The binder covers a surface made up of several β-strands, their neighboring loops and short helical stretches, and the N-terminal segment of its target, an archease domain-containing protein from Syntrophotalea. All structures and binding outcomes described here are computed predictions, and none comes from an experiment.

Target sequence: MGGKQKVRSLASATSEPAKRKGGNAAFRLLEHTADMGIEARASSCEELFVQAARGMLAVLAGQADSTAPPKKITLEVRAGDVEELLVVWLNELLYLIQSKGLWPRDIVLSGMQPDLLEARLTVAPLAGVPQREIKAVTYHHLLVSCFHGLWRGRVYLDL

Starting sequence of the 89-residue minibinder: MEFEEAKEMLKERAKKELDKRNIEIEDDLLDQITEEILVSPVLTGNGEEINYFDYIKKVGGSDSEEAEKKVVRIIVSIVGDLLEEERNQ

Computed backbone of the complex, before any changes:
């Protein structure tokens, strides 16, 4: 079978997460002509949501004003299921960044349930204008799943 | 619809998507993945403990169809991850 790719066992998916660049939790960007996707993996739902957020921050490519003292804020986000929660979470962060001009330097999630999260953020004013603008985080091809202890997420951004 | 019928239908749909991607997987392994997803909990916030098979059966109609599409996407994603891990080893 020339050119075909074959999966042989679940052992690689059921062991502890294989090392990726930068450790157990990671994201990568899926560049497409009109859209940008974020694919994230982590060992917990909290870490998955943090990695998705870091993916969105990487797309925006903004910076915090290093001369301003950081502030701490708390967000509570609610939705109907974990996939909607991811979209609402990212859109709340997007609003904080693009409408209020606050760049998150640190993100801690707690109280994670399929319909609820609490985020404690350390934020600072944006230094300048981010390199990209995101119109919205969409529901298109949205995925959140957990299989053998590995959380997977995929979300697309409307640029 | 019986569990085995649902499993075979979803497995075949996932196999069609994998074939489009030129990904081959042993039938026993795909069967195991499909079964494990169908018995896994639906990740909702209403506190109801229900698996994908029971949810699909309970809701019917377009909601059932959307849940079926989601199950197929999950299966394909898992198989893709397994393939990627094998290439990186």
């Amino acid at each position: 079978m020339g050119g075909k790719q074959k999966v042989r066992s679940l052992a690689s998916a059921t062991s502890e997460p294989a090392k990726r660049k930068g450790g157990n939790a990671a994201f990568r960007l899926l560049e497409h002509t009109a859209d940008m996707g974020i694919e994230a993996r982590a060992s917990s739902c909290e870490e998955l949501f943090v990695q998705a957020a870091r993916g969105m921050l990487a797309v925006l490519a903004g910076q915090a004003d290093s001369t301003a003292p950081p502030k701490k804020i708390t967000l509570e986000v609610r939705a109907g299921d974990v996939e909607e929660l991811l979209v609402v979470w990212l859109n709340e962060l997007l609003y904080l960044i693009q409408s209020k001009g606050l760049w998150p330097r640190d993100i801690v999630l707690s109280g994670m349930q399929p319909d609820l999260l609490e985020a404690r953020l350390t934020v600072a004013p944006l230094a300048g204008v981010p390199q990209r603008e995101i119109k919205a985080v969409t529901y298109h091809h949205l995925l959140v799943s957990c299989f053998h202890g590995l959380w997977r997420g995929r979300v697309y951004l409307d640029l | 619809m019986e569990f085995e019928e649902a499993k075979e239908m979803l497995k075949e749909r996932a196999k069609k998507e994998l074939d489009k991607r030129n990904i081959e997987i042993e039938d026993d392994l795909l069967d195991q993945i499909t079964e494990e997803i169908l018995v896994s909990p639906v990740l909702t916030g209403n506190g109801e403990e229900i698996n994908y098979f029971d949810y699909i059966k309970k809701v019917g109609g377009s909601d059932s169809e959307e849940a079926e599409k989601k199950v197929v996407r999950i299966i394909v994603s898992i198989v893709g991850d397994l393939l990627e891990e094998e290439r990186n080893q």

Each variant is built on and compared with the reference, the best design so far, which is initially the starting sequence. Swaps always refer to binder residues.

E36S/K70N replaces E36 in helix 2, which rests on target F147 and hydrogen-bonds to target H148, and K70 in helix 4, which forms a salt bridge with target E83. Given these swaps, the variant is expected to fall short of the reference in binding. It cannot be placed reliably on the target. The shorter side chains may fail to reach their partners, though their effects are not separated.

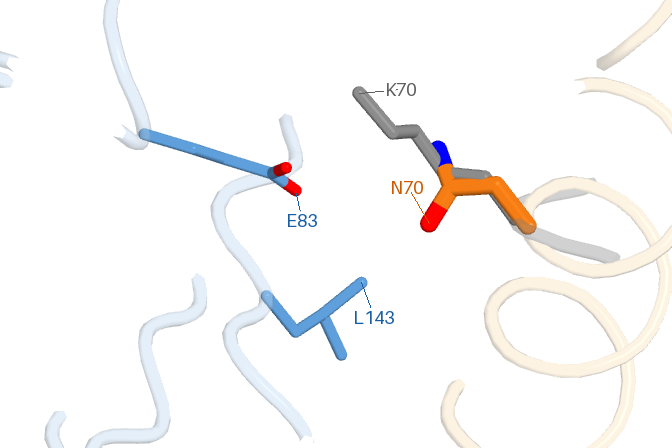
K70N, overlaid on the reference pose near target E83 and L143, with the old side chain gray, the new one orange and target residues blue. Here and below, any dashes link polar atoms that lie close in one sampled model; the text goes by what most predictions agree on, which may be fewer bonds.

E49P alters a strand 2 glutamate that has no consistent contact with the target. Taken on its own, it appears binding-neutral in the prediction and is not kept. Proline finds no steady partner either, which probably explains the indifference.

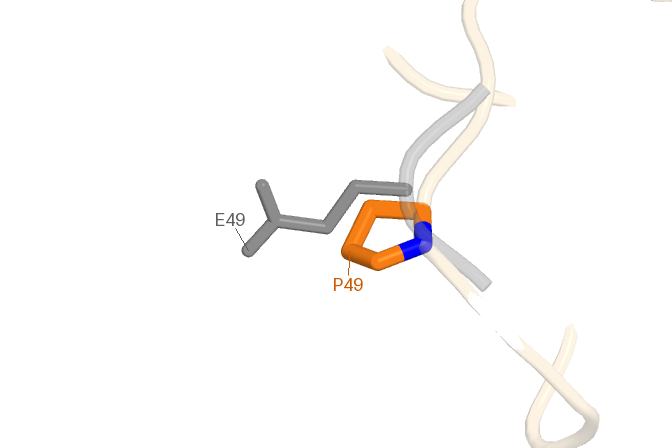
E49P, with no target residue near enough to be drawn.

I37L/I78M changes isoleucines in helices 2 and 4 that both lie against target F147. The prediction is reduced binding, with no well-defined arrangement of the complex. Both replacements are hydrophobic, so the β-branched shape of isoleucine may matter at one or both sites.

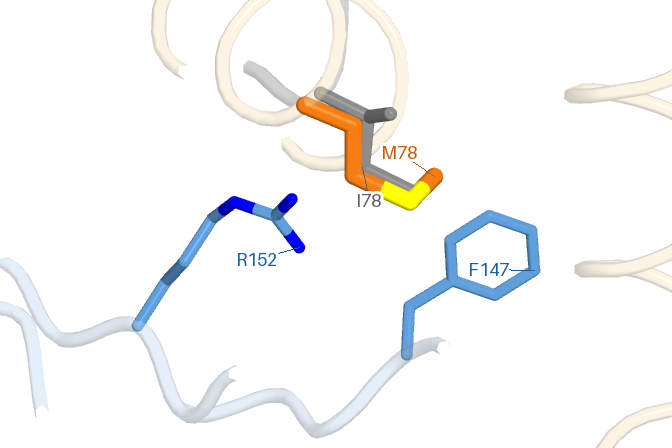
I78M beside target F147 and R152.

E36M/K70M puts methionine in place of the glutamate at target F147 and H148 and the lysine paired with target E83. In the model, this variant performs worse than the reference. Its contacts are uncertain, but since methionine is long, the result suggests that reach alone cannot replace polar interactions at one or both positions.

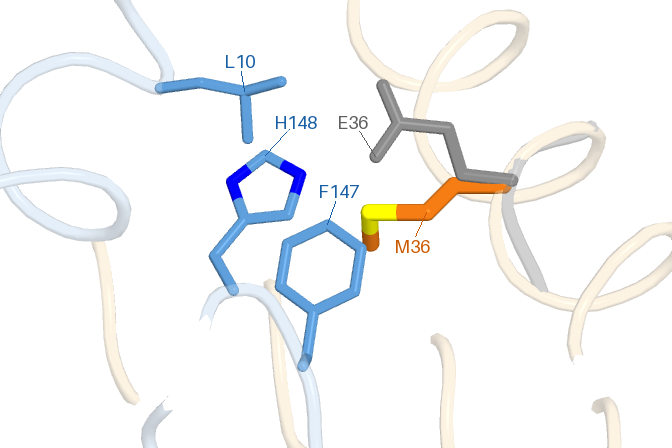
E36M, overlaid on the reference pose, with target L10, F147 and H148.

V42S/L43Y acts on strand 1, where V42 has no steady partner and L43 lies against target V82, S145 and W151. The pair leaves a stronger predicted binder, which becomes the reference. S42 makes a backbone-to-backbone hydrogen bond with target V82, and Y43 rests on target D81. Binder I33, T44 and E49 gain contacts with target F147, D115 and P114, respectively, while binder E85 loses its hydrogen bond to target S12. The strand may now seat better as a whole, but neither swap can be credited alone.

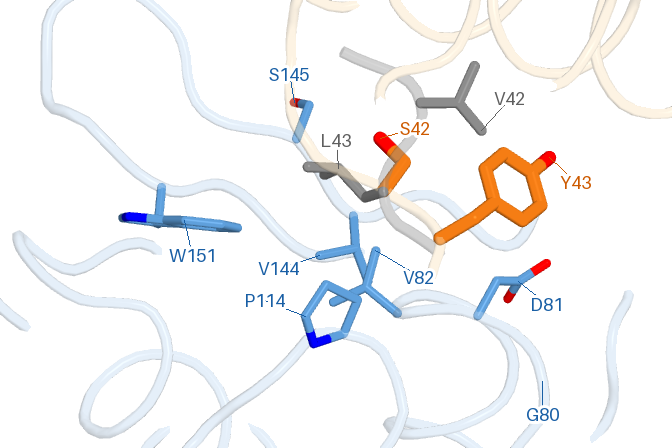
V42S/L43Y among target G80, D81, V82, P114, S145 and W151.

S40V replaces a loop serine that only grazes target C146. With this swap, the variant is expected to bind less well than the reference, and its placement is unresolved. So slight a contact does not explain the loss; perhaps valine suits the loop's conformation poorly.

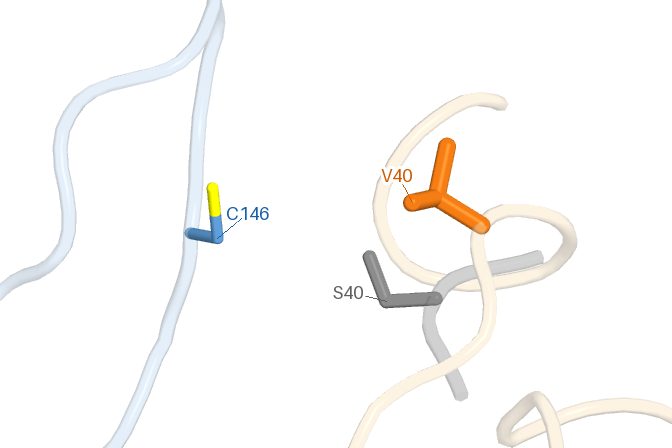
S40V, overlaid on the reference pose, near target C146.

Y43L/K70L/L82F changes the tyrosine on target D81, the lysine bridging target D81 and E83, and a helix 4 leucine touching target V7 and A13. Together, the swaps appear to disfavor predicted binding strongly. No dependable structure emerges. Lost charge pairing, a disturbed strand 1 and crowding by phenylalanine are all plausible causes.

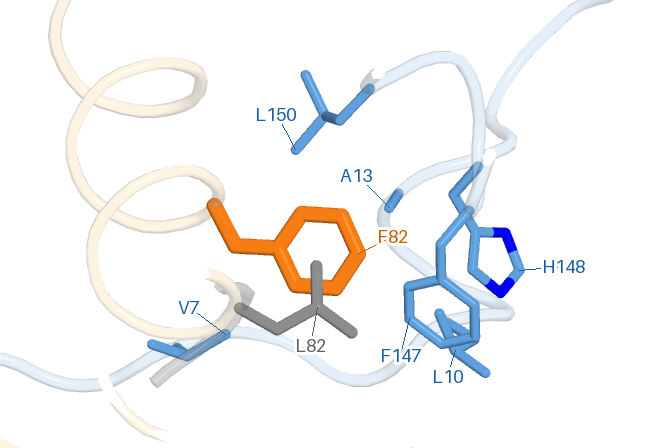
L82F with target V7, L10, A13, F147, H148 and L150.

E36R/R73Y/L82I involves E36 at target F147 and H148, R73 at the fringe of target L142 and L143, and L82 on target V7 and A13. The prediction is essentially unchanged binding, so the reference stays. R36 retains both partners, as does I82, and each adds target L10. Y73 hydrogen-bonds to target E39 and lies against target L143 and R154. The binder shifts, giving Y43 new partners but costing I33 and T44 their contacts with target F147 and D115, so gains and losses may cancel. Position 36 apparently need not be acidic in this setting.

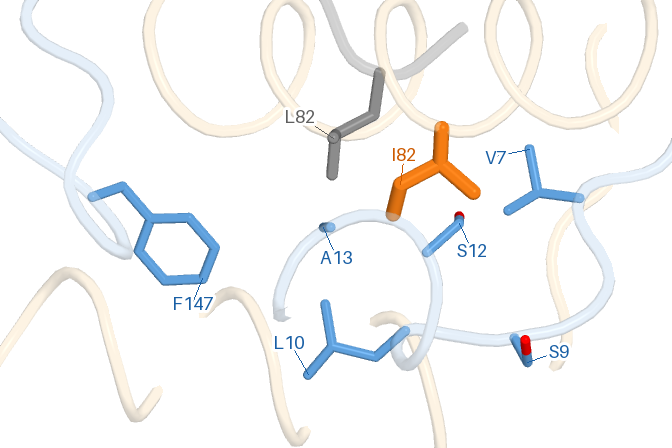
L82I with target V7, S9, L10, S12, A13 and F147.

L83D replaces a helix 4 leucine lying along target Q5, K6 and V7. It leaves a weaker predicted binder with no settled position on the target. Despite the nearby target lysine, the site probably needs a nonpolar surface against target V7, where a carboxylate would be costly to bury.

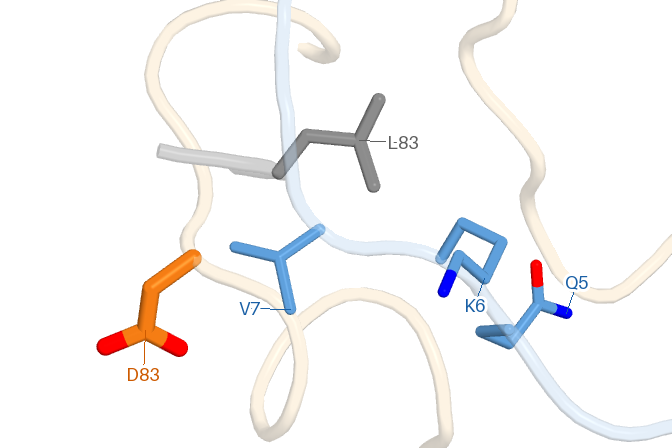
L83D beside target Q5, K6 and V7.

N22Q/E49R/K70N alters a loop asparagine that brushes target K4 and Q5, the glutamate on target P114, and the lysine paired with target D81 and E83. Given these swaps, binding is expected to fall below that of the reference. New contacts cannot be assigned with confidence. Removal of K70 again accompanies a loss, although the other swaps may contribute.

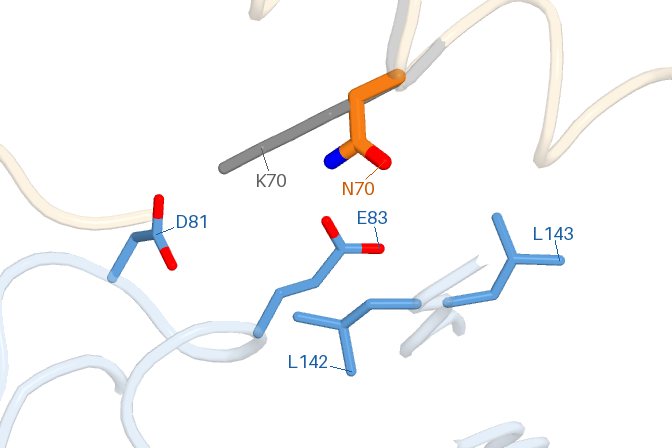
K70N, overlaid on the reference pose, with target D81, E83, L142 and L143.

S77K/L82W changes the serine that hydrogen-bonds to target R154 and the leucine on target V7 and A13. The pair appears to disfavor binding greatly in the computation, which yields no trustworthy complex. Lysine would bring a positive charge close to an arginine, and tryptophan, like phenylalanine, may be too bulky for a site that accepts isoleucine.

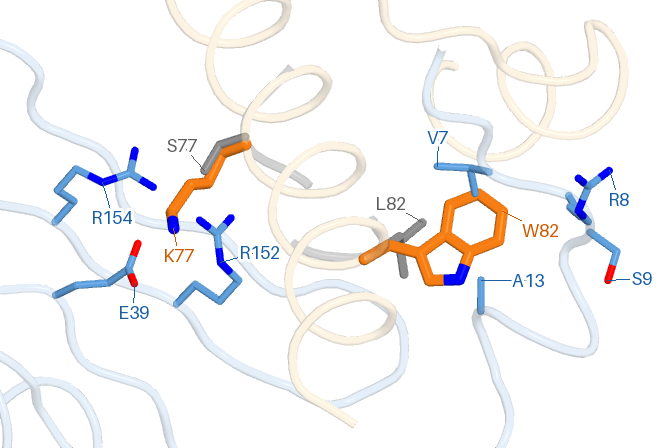
S77K/L82W, overlaid on the reference pose, with target V7, A13, E39, R152 and R154.

E26D/E49P/D81L changes three acidic residues. E26 pairs with target K6 and E49 touches target P114, while binder D81 forms salt bridges with target R41 and R152 but sits close to the like-charged target E39. The prediction is greatly enhanced binding, and the variant becomes the reference. D26 has no steady contact, P49 stays on target P114, and L81 lies against target R152. Leucine may relieve repulsion from target E39 while covering the arginine's aliphatic stem, though binder E84 now approaches that same glutamate. No swap is isolated here, and the earlier neutral result for E49P predates this position's contact with the target.

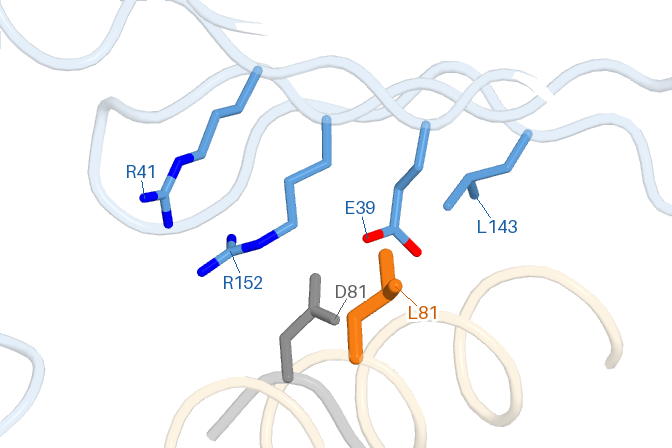
D81L among target E39, R41, L143 and R152.

L29D/E36Q/E85N affects the helix 2 leucine on target L10, the glutamate that touches target F147 and hydrogen-bonds to both side chain and backbone of target H148, and the glutamate paired with target R152. In the model, the variant performs far worse than the reference and adopts no clear binding geometry. A charge at a hydrophobic contact and a lost salt bridge are both likely liabilities, and the share of E36Q is unknown.

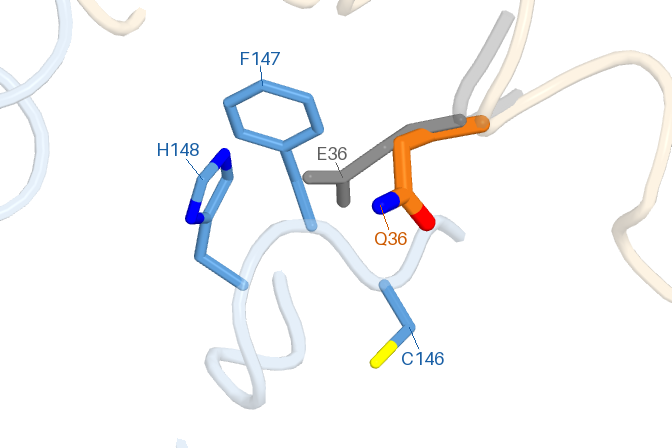
E36Q beside target C146, F147 and H148.

L83I exchanges the leucine now touching target Q5 and V7 for its isomer. It leaves a stronger predicted binder and is carried into the reference. I83 contacts only target V7, so added contacts do not explain the gain. Its branching may simply fit better, consistent with the nonpolar preference suggested by L83D.

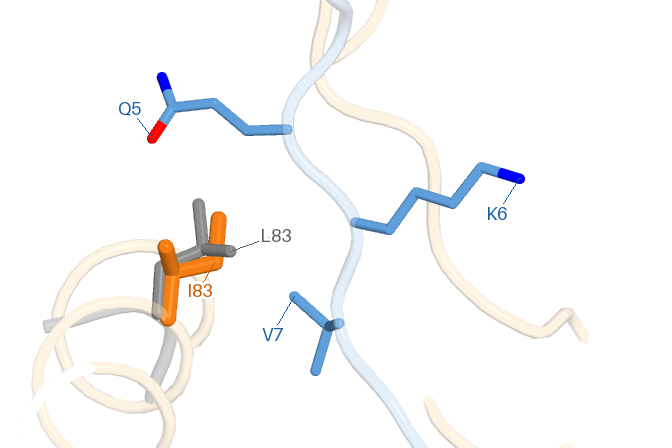
L83I beside target Q5, K6 and V7.

L29M/R73Y/I74H changes L29 on target V7 and L10, R73, which pairs with target E83 and hydrogen-bonds to the backbone of target L142, and I74 on target E83 and L143. The variant is expected to fall short of the reference in binding. M29 moves to target F147, Y73 hydrogen-bonds to target R154 and the backbone of target H141 and L142, and H74 hydrogen-bonds to target E83 and S145. These bonds may not repay the loss of the salt bridge, the leucine's contacts and a hydrogen bond from binder E36 to target H148.

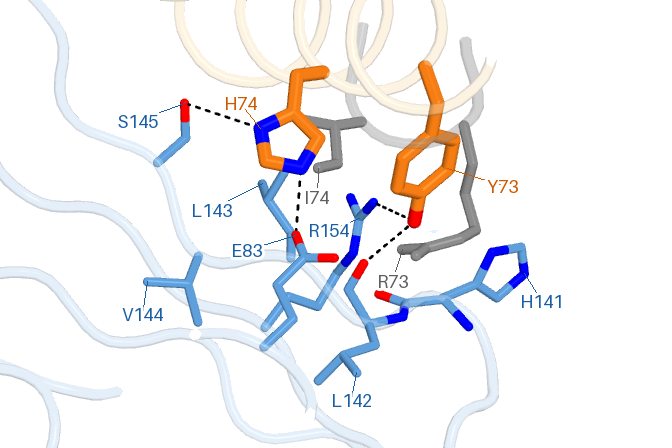
R73Y/I74H with target E83, H141, L142, L143, S145 and R154.

R21Q/I23A replaces a helix 1 arginine with no steady partner and a loop isoleucine that skims target Q5. The pair appears neutral for predicted binding and is not kept. Q21 remains unengaged and A23 only grazes target V7, suggesting that both side chains are peripheral.

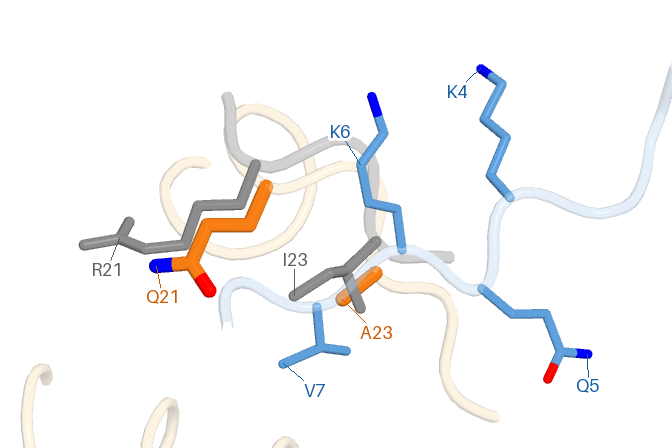
R21Q/I23A near target K4, Q5, K6 and V7.

The best design overall is E26D/V42S/L43Y/E49P/D81L/L83I. It is predicted to bind far better than the starting design, and its interface is modelled with confidence.

Final sequence: MEFEEAKEMLKERAKKELDKRNIEIDDDLLDQITEEILVSPSYTGNGEPINYFDYIKKVGGSDSEEAEKKVVRIIVSIVGLLIEEERNQ

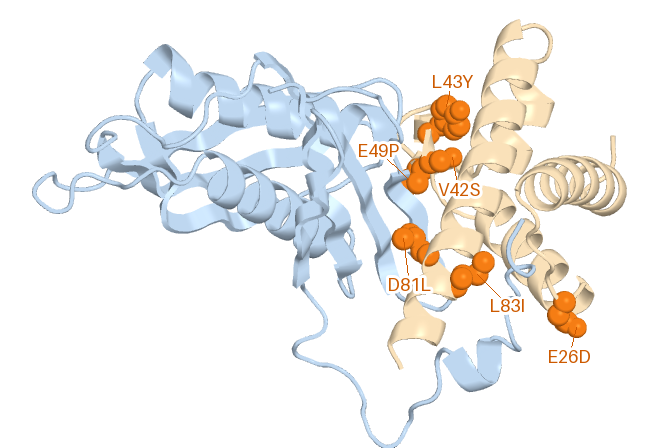
The final complex, with the target pale blue, the binder pale orange and side chains that differ from the start as orange spheres.

For this target, the predictions favor aliphatic side chains at binder positions 29, 33, 78, 82 and 83, covering target V7, L10 and F147, and at position 74 against target L143. The cleanest evidence is at position 83, where isoleucine surpasses leucine and aspartate falls behind it. They also favor S42 with Y43 along target D81 and V82, and leucine at binder position 81 between target E39 and R152, although these gains come from combined swaps.

Around this nonpolar center, the favored designs keep binder K70 and R73 facing target D81 and E83, a long hydrogen-bonding side chain at position 36 for target H148, serine at 77 beside target R154, and glutamate at 85 for target R152. The predictions argue against valine at loop position 40 and acidic residues at the hydrophobic contacts with the target's N-terminal segment. Less directly, they also argue against aromatic residues at position 82 and removal of the charge at position 70.